Mutations in a minibinder directed at a T9SS type B sorting domain

A tyrosine sits in a short loop of the target, between an arginine and a glycine, beside strands that mix aromatic and charged side chains. The target is the T9SS type B sorting domain-containing protein of Aureivirga marina, and the binder is a helical protein of 88 residues. All structures and binding effects here are computed, so however plausible, they remain unmeasured predictions.

Target sequence: GGGCENPVLAFGVIDFPKYFTPNNDGIHDVWKIQGLESGDYESIEIYIFDRYGKVITKLDPQTGWNGLSLRGNPLPSTDYWFTLDIVKKVGRLDDGSAVNRRFTRKGHFSLIRR

Starting binder: SYKIKLYILKKMADKVFENGKIDMSKFRKLFDKLKEIKDKDLLKEIRFYIFKKFLYLLENLEDGSDEFNKFRSNSKKMMDKMLKLENQ

This is the structural model for those sequences.
Amino acid sequence: GGGCENPVLAFGVIDFPKYFTPNNDGIHDVWKIQGLESGDYESIEIYIFDRYGKVITKLDPQTGWNGLSLRGNPLPSTDYWFTLDIVKKVGRLDDGSAVNRRFTRKGHFSLIRR
Amino acid sequence: SYKIKLYILKKMADKVFENGKIDMSKFRKLFDKLKEIKDKDLLKEIRFYIFKKFLYLLENLEDGSDEFNKFRSNSKKMMDKMLKLENQ
């Protein structure tokens, strides 16, 4: 085949939870993108935004988001946006230079407090 | 007036994004203005405008292009600055 289309994370490897419930009961207390730990990624960037575009936090992919502002205040039960940006090395050209693929996803999820 | 201030800020934001990428020199000038805004409603409205422009670019760039690579780097710088502004 010729060029690469969606070369890195097109399907089924990465999962984006649709909601979480940060009520400290041990169940779905964080929002965390699944499947990032298994790849050969040179960089992973994740940002969370409220529905009006205020950037709330940059996530550590290992720990996820607990629904708090950076100051530690609980944020409301509503929808939030995320962006995910990944760089993965996928090969090498004959001259030795690296071939990288970049993948970006955006989406939304719900924070639900009972 | 509020309307005039918002109009000027939107025009500055348009210039940041006008070439299908993020012009960081123009963004830094806009960011200096954002730091000075005391009116919380004005700040929310221009922030939302910038966010919509950003999402539009993200949807319309092809993965793997040179434009996308420059967009990524500048996007990270822009978002890191905006994050610090929101939490100072």
């Amino acid at each position: 085949g010729g060029g690469c289309e969606n070369p890195v994370l097109a399907f089924g490897v990465i999962d984006f939870p649709k909601y979480f419930t940060p009520n400290n009961d041990g169940i779905h207390d964080v929002w965390k993108i699944q499947g990032l730990e298994s790849g050969d990624y040179e960089s992973i960037e994740i940002y969370i935004f409220d529905r009006y575009g205020k950037v709330i936090t940059k996530l550590d992919p290992q720990t996820g988001w607990n629904g708090l502002s950076l100051r530690g205040n609980p944020l409301p039960s509503t929808d939030y946006w995320f962006t995910l940006d990944i760089v993965k090395k996928v090969g090498r050209l004959d001259d030795g230079s690296a071939v990288n693929r970049r993948f970006t996803r955006k989406g939304h999820f719900s924070l639900i407090r009972r | 007036s509020y309307k005039i201030k918002l109009y000027i800020l939107k025009k500055m934001a348009d210039k940041v994004f006008e070439n299908g990428k993020i012009d960081m020199s123009k963004f830094r000038k806009l960011f200096d203005k954002l730091k000075e805004i005391k009116d919380k409603d004005l700040l929310k409205e221009i922030r939302f405008y910038i966010f919509k422009k950003f999402l539009y670019l993200l949807e319309n760039l092809e993965d793997g292009s040179d434009e996308f690579n420059k967009f990524r780097s500048n996007s990270k710088k822009m978002m890191d600055k905006m994050l610090k502004l929101e939490n100072q």

Each candidate carries mutations in the binder and is compared with the parent, the best design so far.

The first candidate is F51L+D63Y+R72Y. Binder Phe51 packs against target Phe49, Gly53 and Trp81, binder Asp63 grazes target Arg102, and binder Arg72 forms a salt bridge with target Asp85. The predicted effect is strongly negative, and no reliable complex emerges. Losing either the aromatic ring or the ion pair could be responsible.

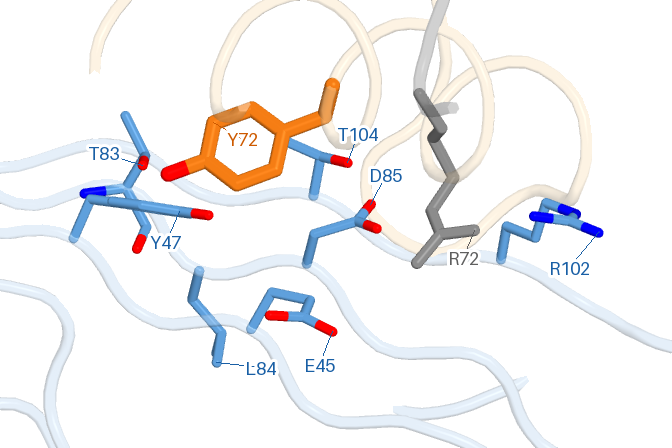
R72Y near target Glu45, Asp85 and Arg102, with the variant overlaid on the parent's pose, the old side chain gray, the new one orange and target residues blue. Only one of the repeated predictions is pictured each time, with dashes for its possible hydrogen bonds; only those that persist from model to model count as bonds in the text.

In R47E+N87I, the replaced arginine of helix 3 lies against target Lys54, and the asparagine near the binder's end touches target Leu70. The predicted effect is again strongly negative. Glutamate might be expected to suit a lysine neighbor, and isoleucine a leucine, but the binder has no dependable placement, and the contacts offer no explanation.

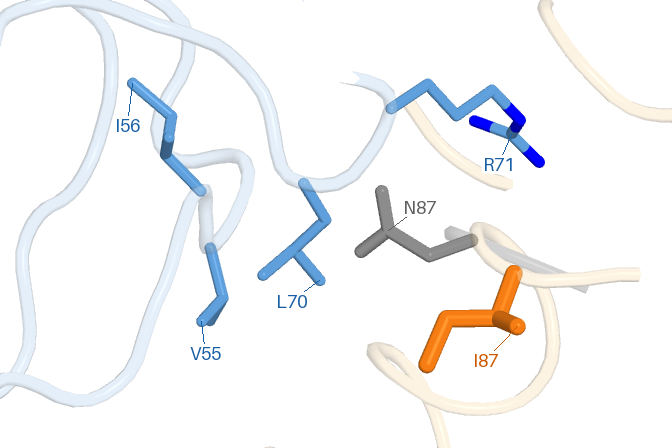
N87I near target Val55, Ile56 and Leu70.

K76I+M79A alters helix 4, where binder Lys76 meets target Glu45, close to Lys58, and binder Met79 covers target Tyr47 and Phe49. A large negative effect is predicted, with docking uncertain. Alanine is probably too short to cover those rings, though the lysine's loss may also count.

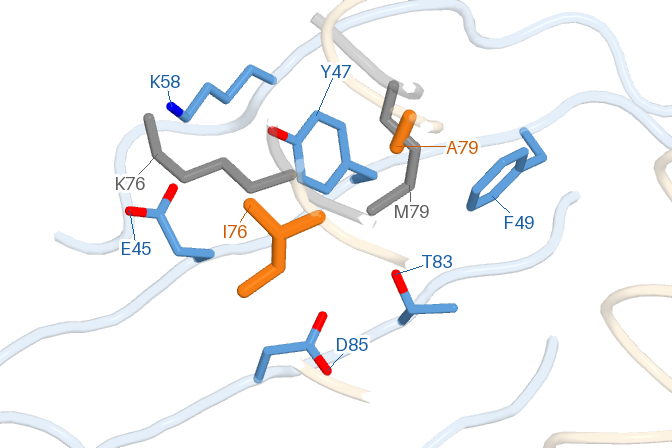
K76I+M79A near target Glu45, Tyr47 and Phe49.

F68Q+N69W changes adjacent residues of helix 4. Binder Phe68 rests on target Arg102 and Thr104, and binder Asn69 hydrogen-bonds to that arginine. The predicted effect is positive, and this candidate becomes the parent. Binder Gln68 makes a backbone hydrogen bond with target Arg102, while binder Trp69 packs on target Val87. The pair plausibly gives the arginine a polar neighbor and the valine a nonpolar cover.

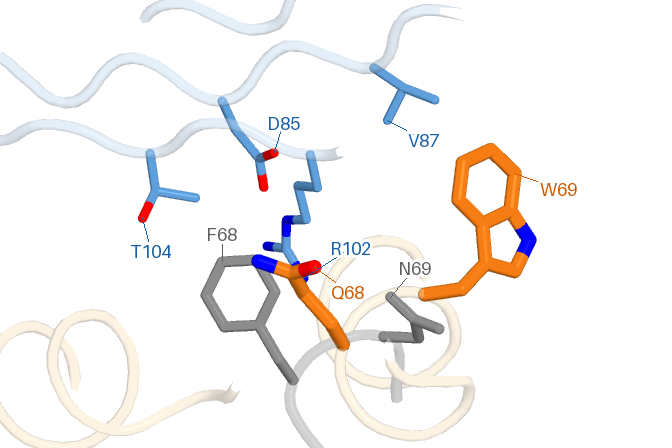
F68Q+N69W near target Val87, Arg102 and Thr104.

Next is L58H+Q68D, which replaces the leucine lying on target Thr83 and Thr104 and the glutamine beside target Arg102. Here the predicted effect is negative. Binder His58 adds a hydrogen bond to target Asp85 and binder Asp68 a salt bridge to target Arg102, but the backbone bond at 68 disappears and binder Leu55 leaves target Lys106. The new polar pairs may not repay the cost of shedding water.

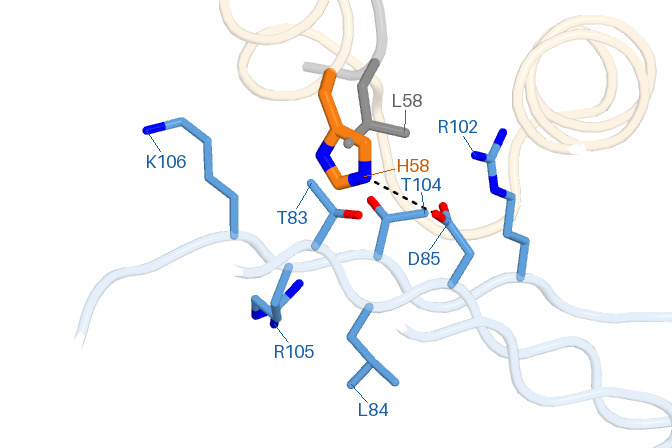
L58H near target Thr83, Asp85 and Thr104.

R72Y+N87E removes the arginine bonded to target Ser43 and Asp85, along with the asparagine touching target Leu70. The effect on predicted binding is negative. Binder Tyr72 keeps the hydrogen bond to target Ser43, and binder Glu87 gains a backbone bond with target Arg71. A neutral ring cannot keep the salt bridge, however, which likely contributes to the decline.

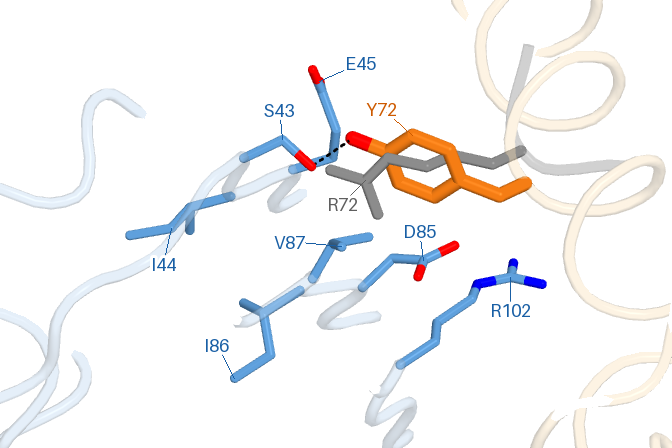
R72Y near target Ser43, Glu45 and Asp85.

In F48N+E86M, binder Phe48 gives up its place against the loop tyrosine, target Tyr52, and binder Glu86 its place against target Lys54. The predicted effect is strongly negative, leaving no trustworthy complex. A small polar amide is probably a poor substitute for a ring beside tyrosine.

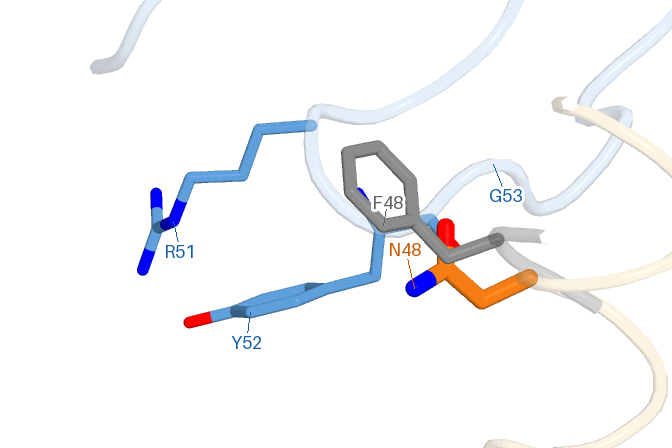
F48N beside target Arg51, Tyr52 and Gly53.

R47K+Q68N+L83M makes three conservative exchanges. Binder Arg47 touches target Gly53 and Lys54, binder Gln68 bonds with target Arg102, and binder Leu83 packs on target Val55, Ile56 and Thr57. The prediction is a large negative effect, without a settled binding mode. Side-chain shape may matter as much as chemical class, but no single cause can be identified.

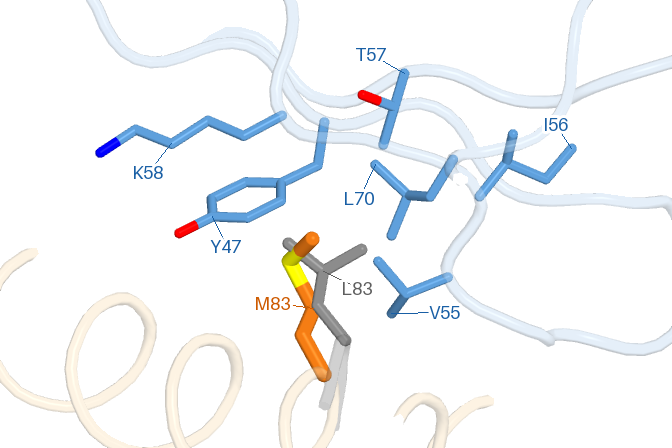
L83M near target Val55, Ile56 and Thr57.

R47E+L55A+M79R replaces the arginine by target Lys54, the leucine on target Lys106 and the methionine over target Tyr47 and Phe49. Its predicted effect is strongly negative, and the binder's position becomes uncertain. Trimming one nonpolar contact and putting a charge into another could both weaken packing.

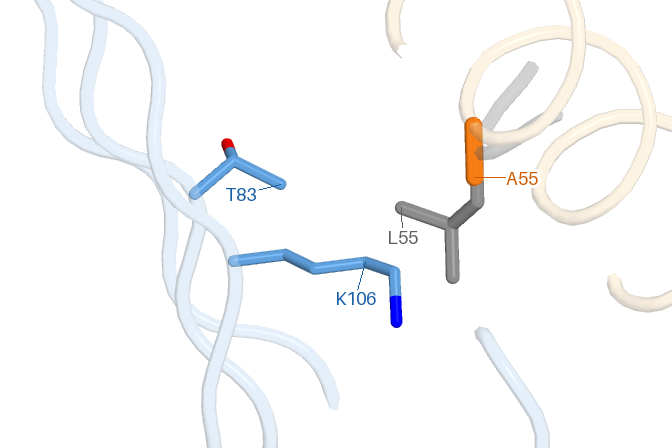
L55A near target Thr83 and Lys106, with the variant overlaid on the parent's pose.

E59R+L61I+K76E includes two charge reversals. Binder Glu59 pairs with target Lys106, binder Leu61 brushes target Arg102, and binder Lys76 lies near the like charge of target Lys58. A strongly negative effect is predicted, with no credible docking. Arginine at 59 would turn attraction into repulsion, perhaps outweighing any relief at 76.

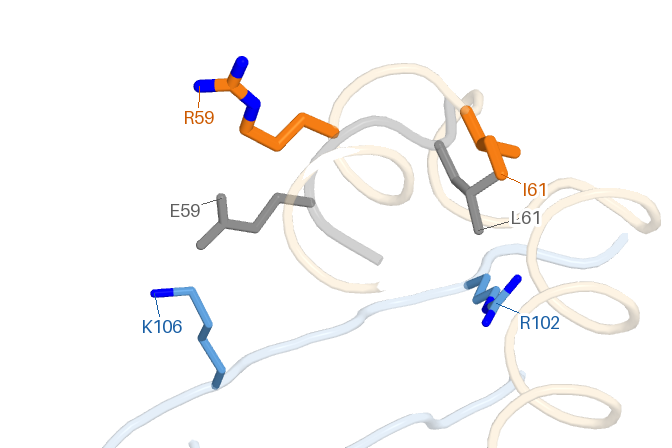
E59R+L61I near target Arg102 and Lys106, with the variant overlaid on the parent's pose.

F51L+D80F+E86D changes the ring lying on target Phe49 and Trp81, an aspartate only just reaching target Tyr47, and the glutamate against target Lys54. The predicted effect is strongly negative, and the complex is poorly defined. F51L has now appeared in two such candidates, suggesting that leucine covers this aromatic patch poorly.

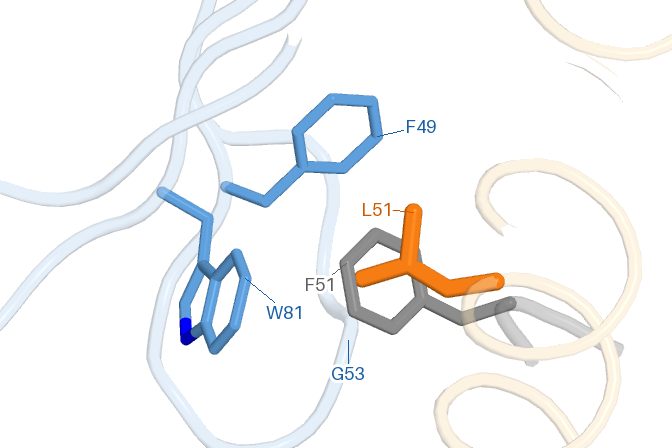
F51L near target Phe49, Gly53 and Trp81.

F48W+D63N+E86W replaces the phenylalanine on target Tyr52, a loop aspartate marginally touching target Arg102, and the glutamate on target Lys54. The predicted effect is strongly positive, making this the new parent. Binder Trp48 spans target Tyr52 and Gly53, while binder Trp86 packs on target Lys54 and Val55 and makes a backbone hydrogen bond with the lysine. Binder Asn63 has no stable partner. Elsewhere, binder Lys44 reaches target Tyr52, and binder Phe54 meets target Phe49 and Thr83. The broad indole rings probably cover the loop more fully, although the individual contributions are unresolved.

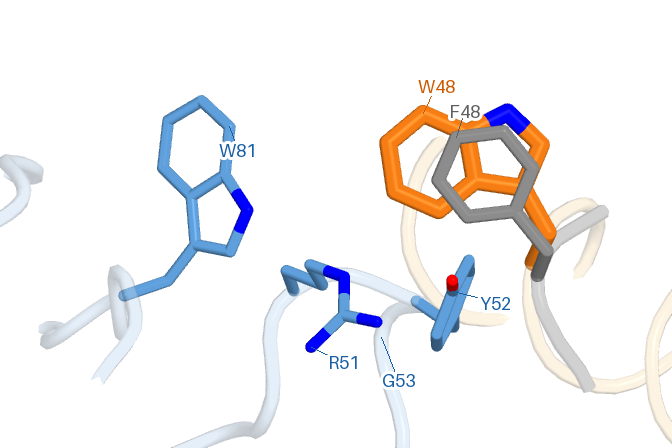
F48W near target Tyr52, Gly53 and Trp81.

In L61I+L83N, the first leucine rests on target Arg102 and the second on target Val55, Ile56, Thr57 and Leu70. The predicted effect is strongly negative, with no reliable arrangement of the chains. Asparagine seems ill suited to the largely nonpolar patch around position 83.

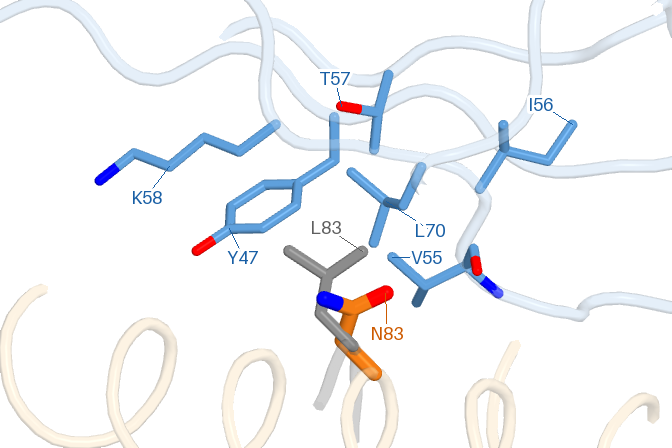
L83N near target Val55, Ile56 and Leu70.

L58A+E62I alters a leucine that packs on target Thr83, Asp85 and Thr104, making a backbone bond with the last, and a loop glutamate at the fringe of target Arg102 and Arg105. A large negative effect is predicted, and docking is unresolved. Alanine would likely leave a gap over the threonines.

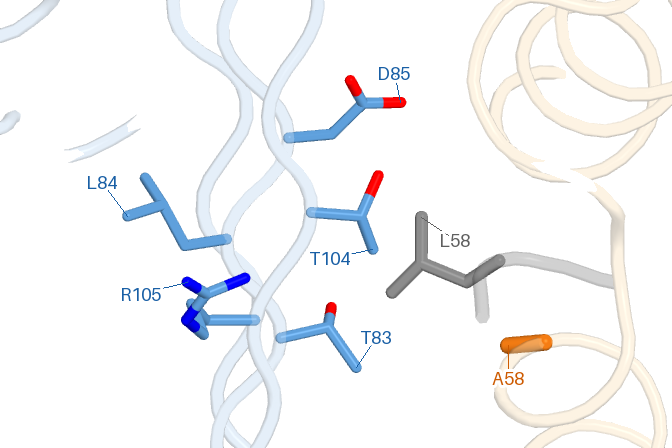
L58A near target Thr83, Asp85 and Thr104.

R47K+L83R revisits the arginine against target Lys54 and the leucine on the patch around target Val55. For this pair the predicted effect is strongly negative, with no convincing complex. Burying a charge among nonpolar side chains is a plausible cause, though R47K is not tested alone.

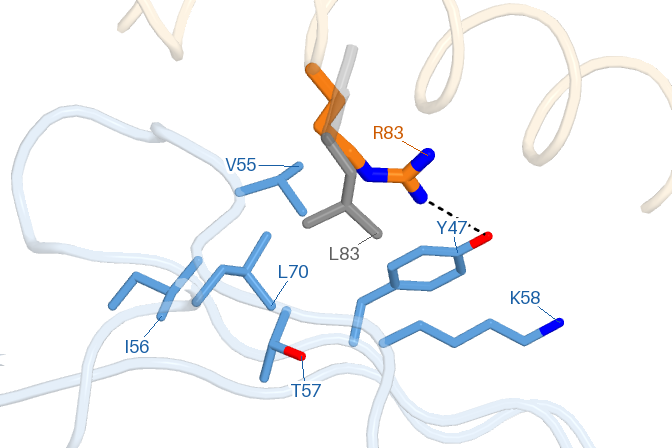
L83R near target Val55, Ile56 and Leu70.

Q68F+W69N+R72K restores two starting residues and shortens a third. In the parent, binder Gln68 bonds with target Arg102, binder Trp69 covers target Val87 and Asn100, and binder Arg72 forms salt bridges with target Glu45 and Asp85. The predicted effect is strongly negative. Binder Phe68 packs on target Val87 and Arg102, but binder Asn69 has no lasting contact, and binder Lys72 retains only the bond to target Ser43. Lysine apparently cannot span both acids as arginine does, and the reversions probably add to the loss.

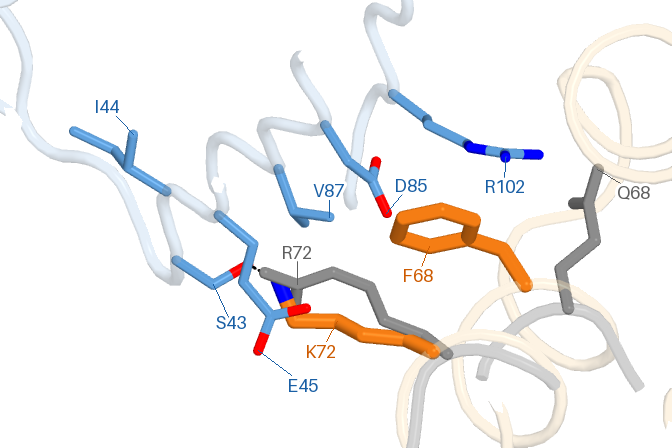
R72K+Q68F near target Glu45, Asp85, Val87 and Arg102.

W48F+L58I exchanges the tryptophan on target Tyr52 and Gly53 and the leucine on target Thr83 and Thr104. The effect is predicted to be strongly negative, with the binder's placement in doubt. Phenylalanine was tolerated at 48 in earlier parents, so isoleucine, whose branching near the backbone suits helices less well, may share responsibility.

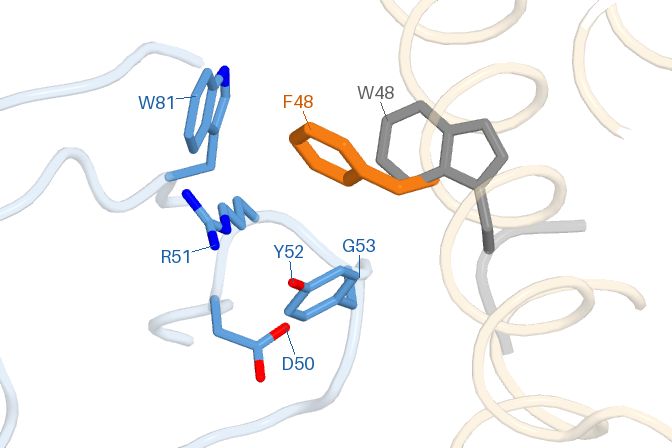
W48F near target Tyr52, Gly53 and Trp81.

E62D+M82P involves two peripheral residues, binder Glu62 near target Arg102 and Arg105, and binder Met82 just touching target Val55. The predicted effect is strongly negative, and no dependable complex forms. Such light contacts explain little, but proline could distort helix 4.

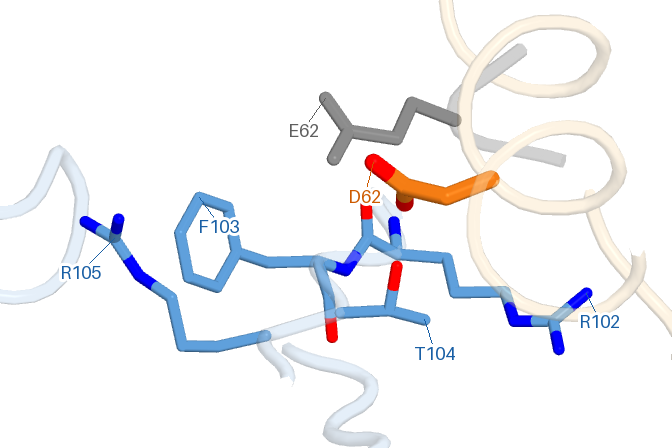
E62D near target Arg102, Thr104 and Arg105.

F51Y+Q68I+D80E changes the ring on target Phe49, Gly53 and Trp81, the glutamine bonded to target Arg102, and the aspartate hydrogen-bonded to target Tyr47. Once more a large negative effect is predicted, with docking uncertain. The added hydroxyl may crowd the aromatic patch, or the other mutations may disturb the hydrogen bonds.

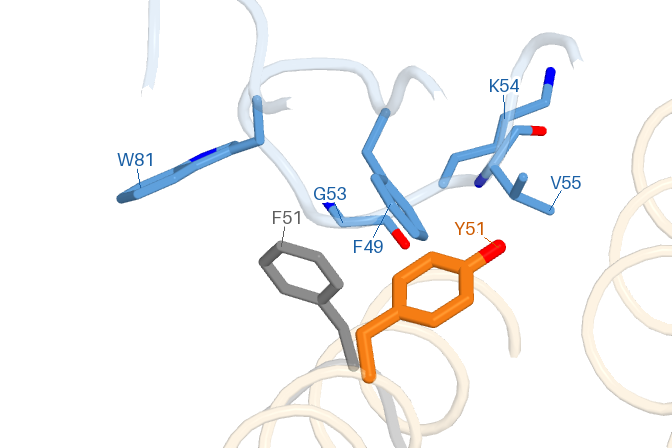
F51Y near target Phe49, Gly53 and Trp81, with the variant overlaid on the parent's pose.

The best design overall carries F48W+D63N+F68Q+N69W+E86W. Its interface is modelled with confidence, and its predicted binding is far better than that of the starting binder.

Final binder: SYKIKLYILKKMADKVFENGKIDMSKFRKLFDKLKEIKDKDLLKEIRWYIFKKFLYLLENLENGSDEQWKFRSNSKKMMDKMLKLWNQ

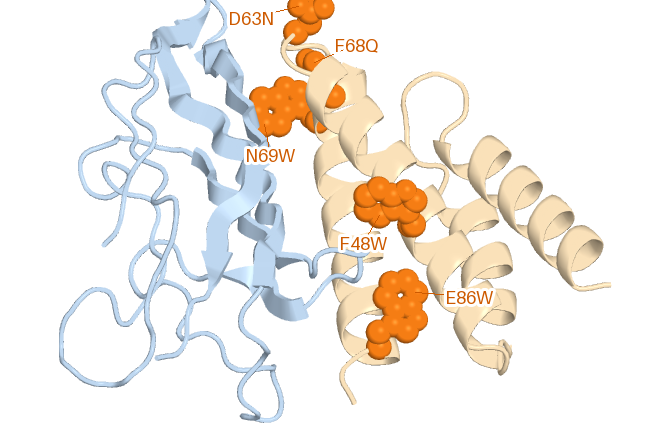
The final complex, with the target pale blue, the binder pale orange and side chains that differ from the start as orange spheres.

The predictions favor large aromatic side chains around the target's Tyr52 loop, with tryptophan at binder positions 48 and 86 and phenylalanine at 51 against target Phe49 and Trp81. They favor methionine at binder 79 over target Tyr47 and Phe49, leucine at 58 over target Thr83 and Thr104, and leucine at 83 on target Val55, Ile56 and Leu70. Glutamine at binder 68 with tryptophan at 69 suits target Arg102 and Val87. The favored ion pairs join binder Arg72 to target Glu45 and Asp85, and binder Glu59 to target Lys106.

The predictions disfavor small or polar residues at the packing positions, loss of those ion pairs, and proline in helix 4, and even conservative exchanges often fare badly. Because every candidate combines mutations, these preferences are inferences for any single position.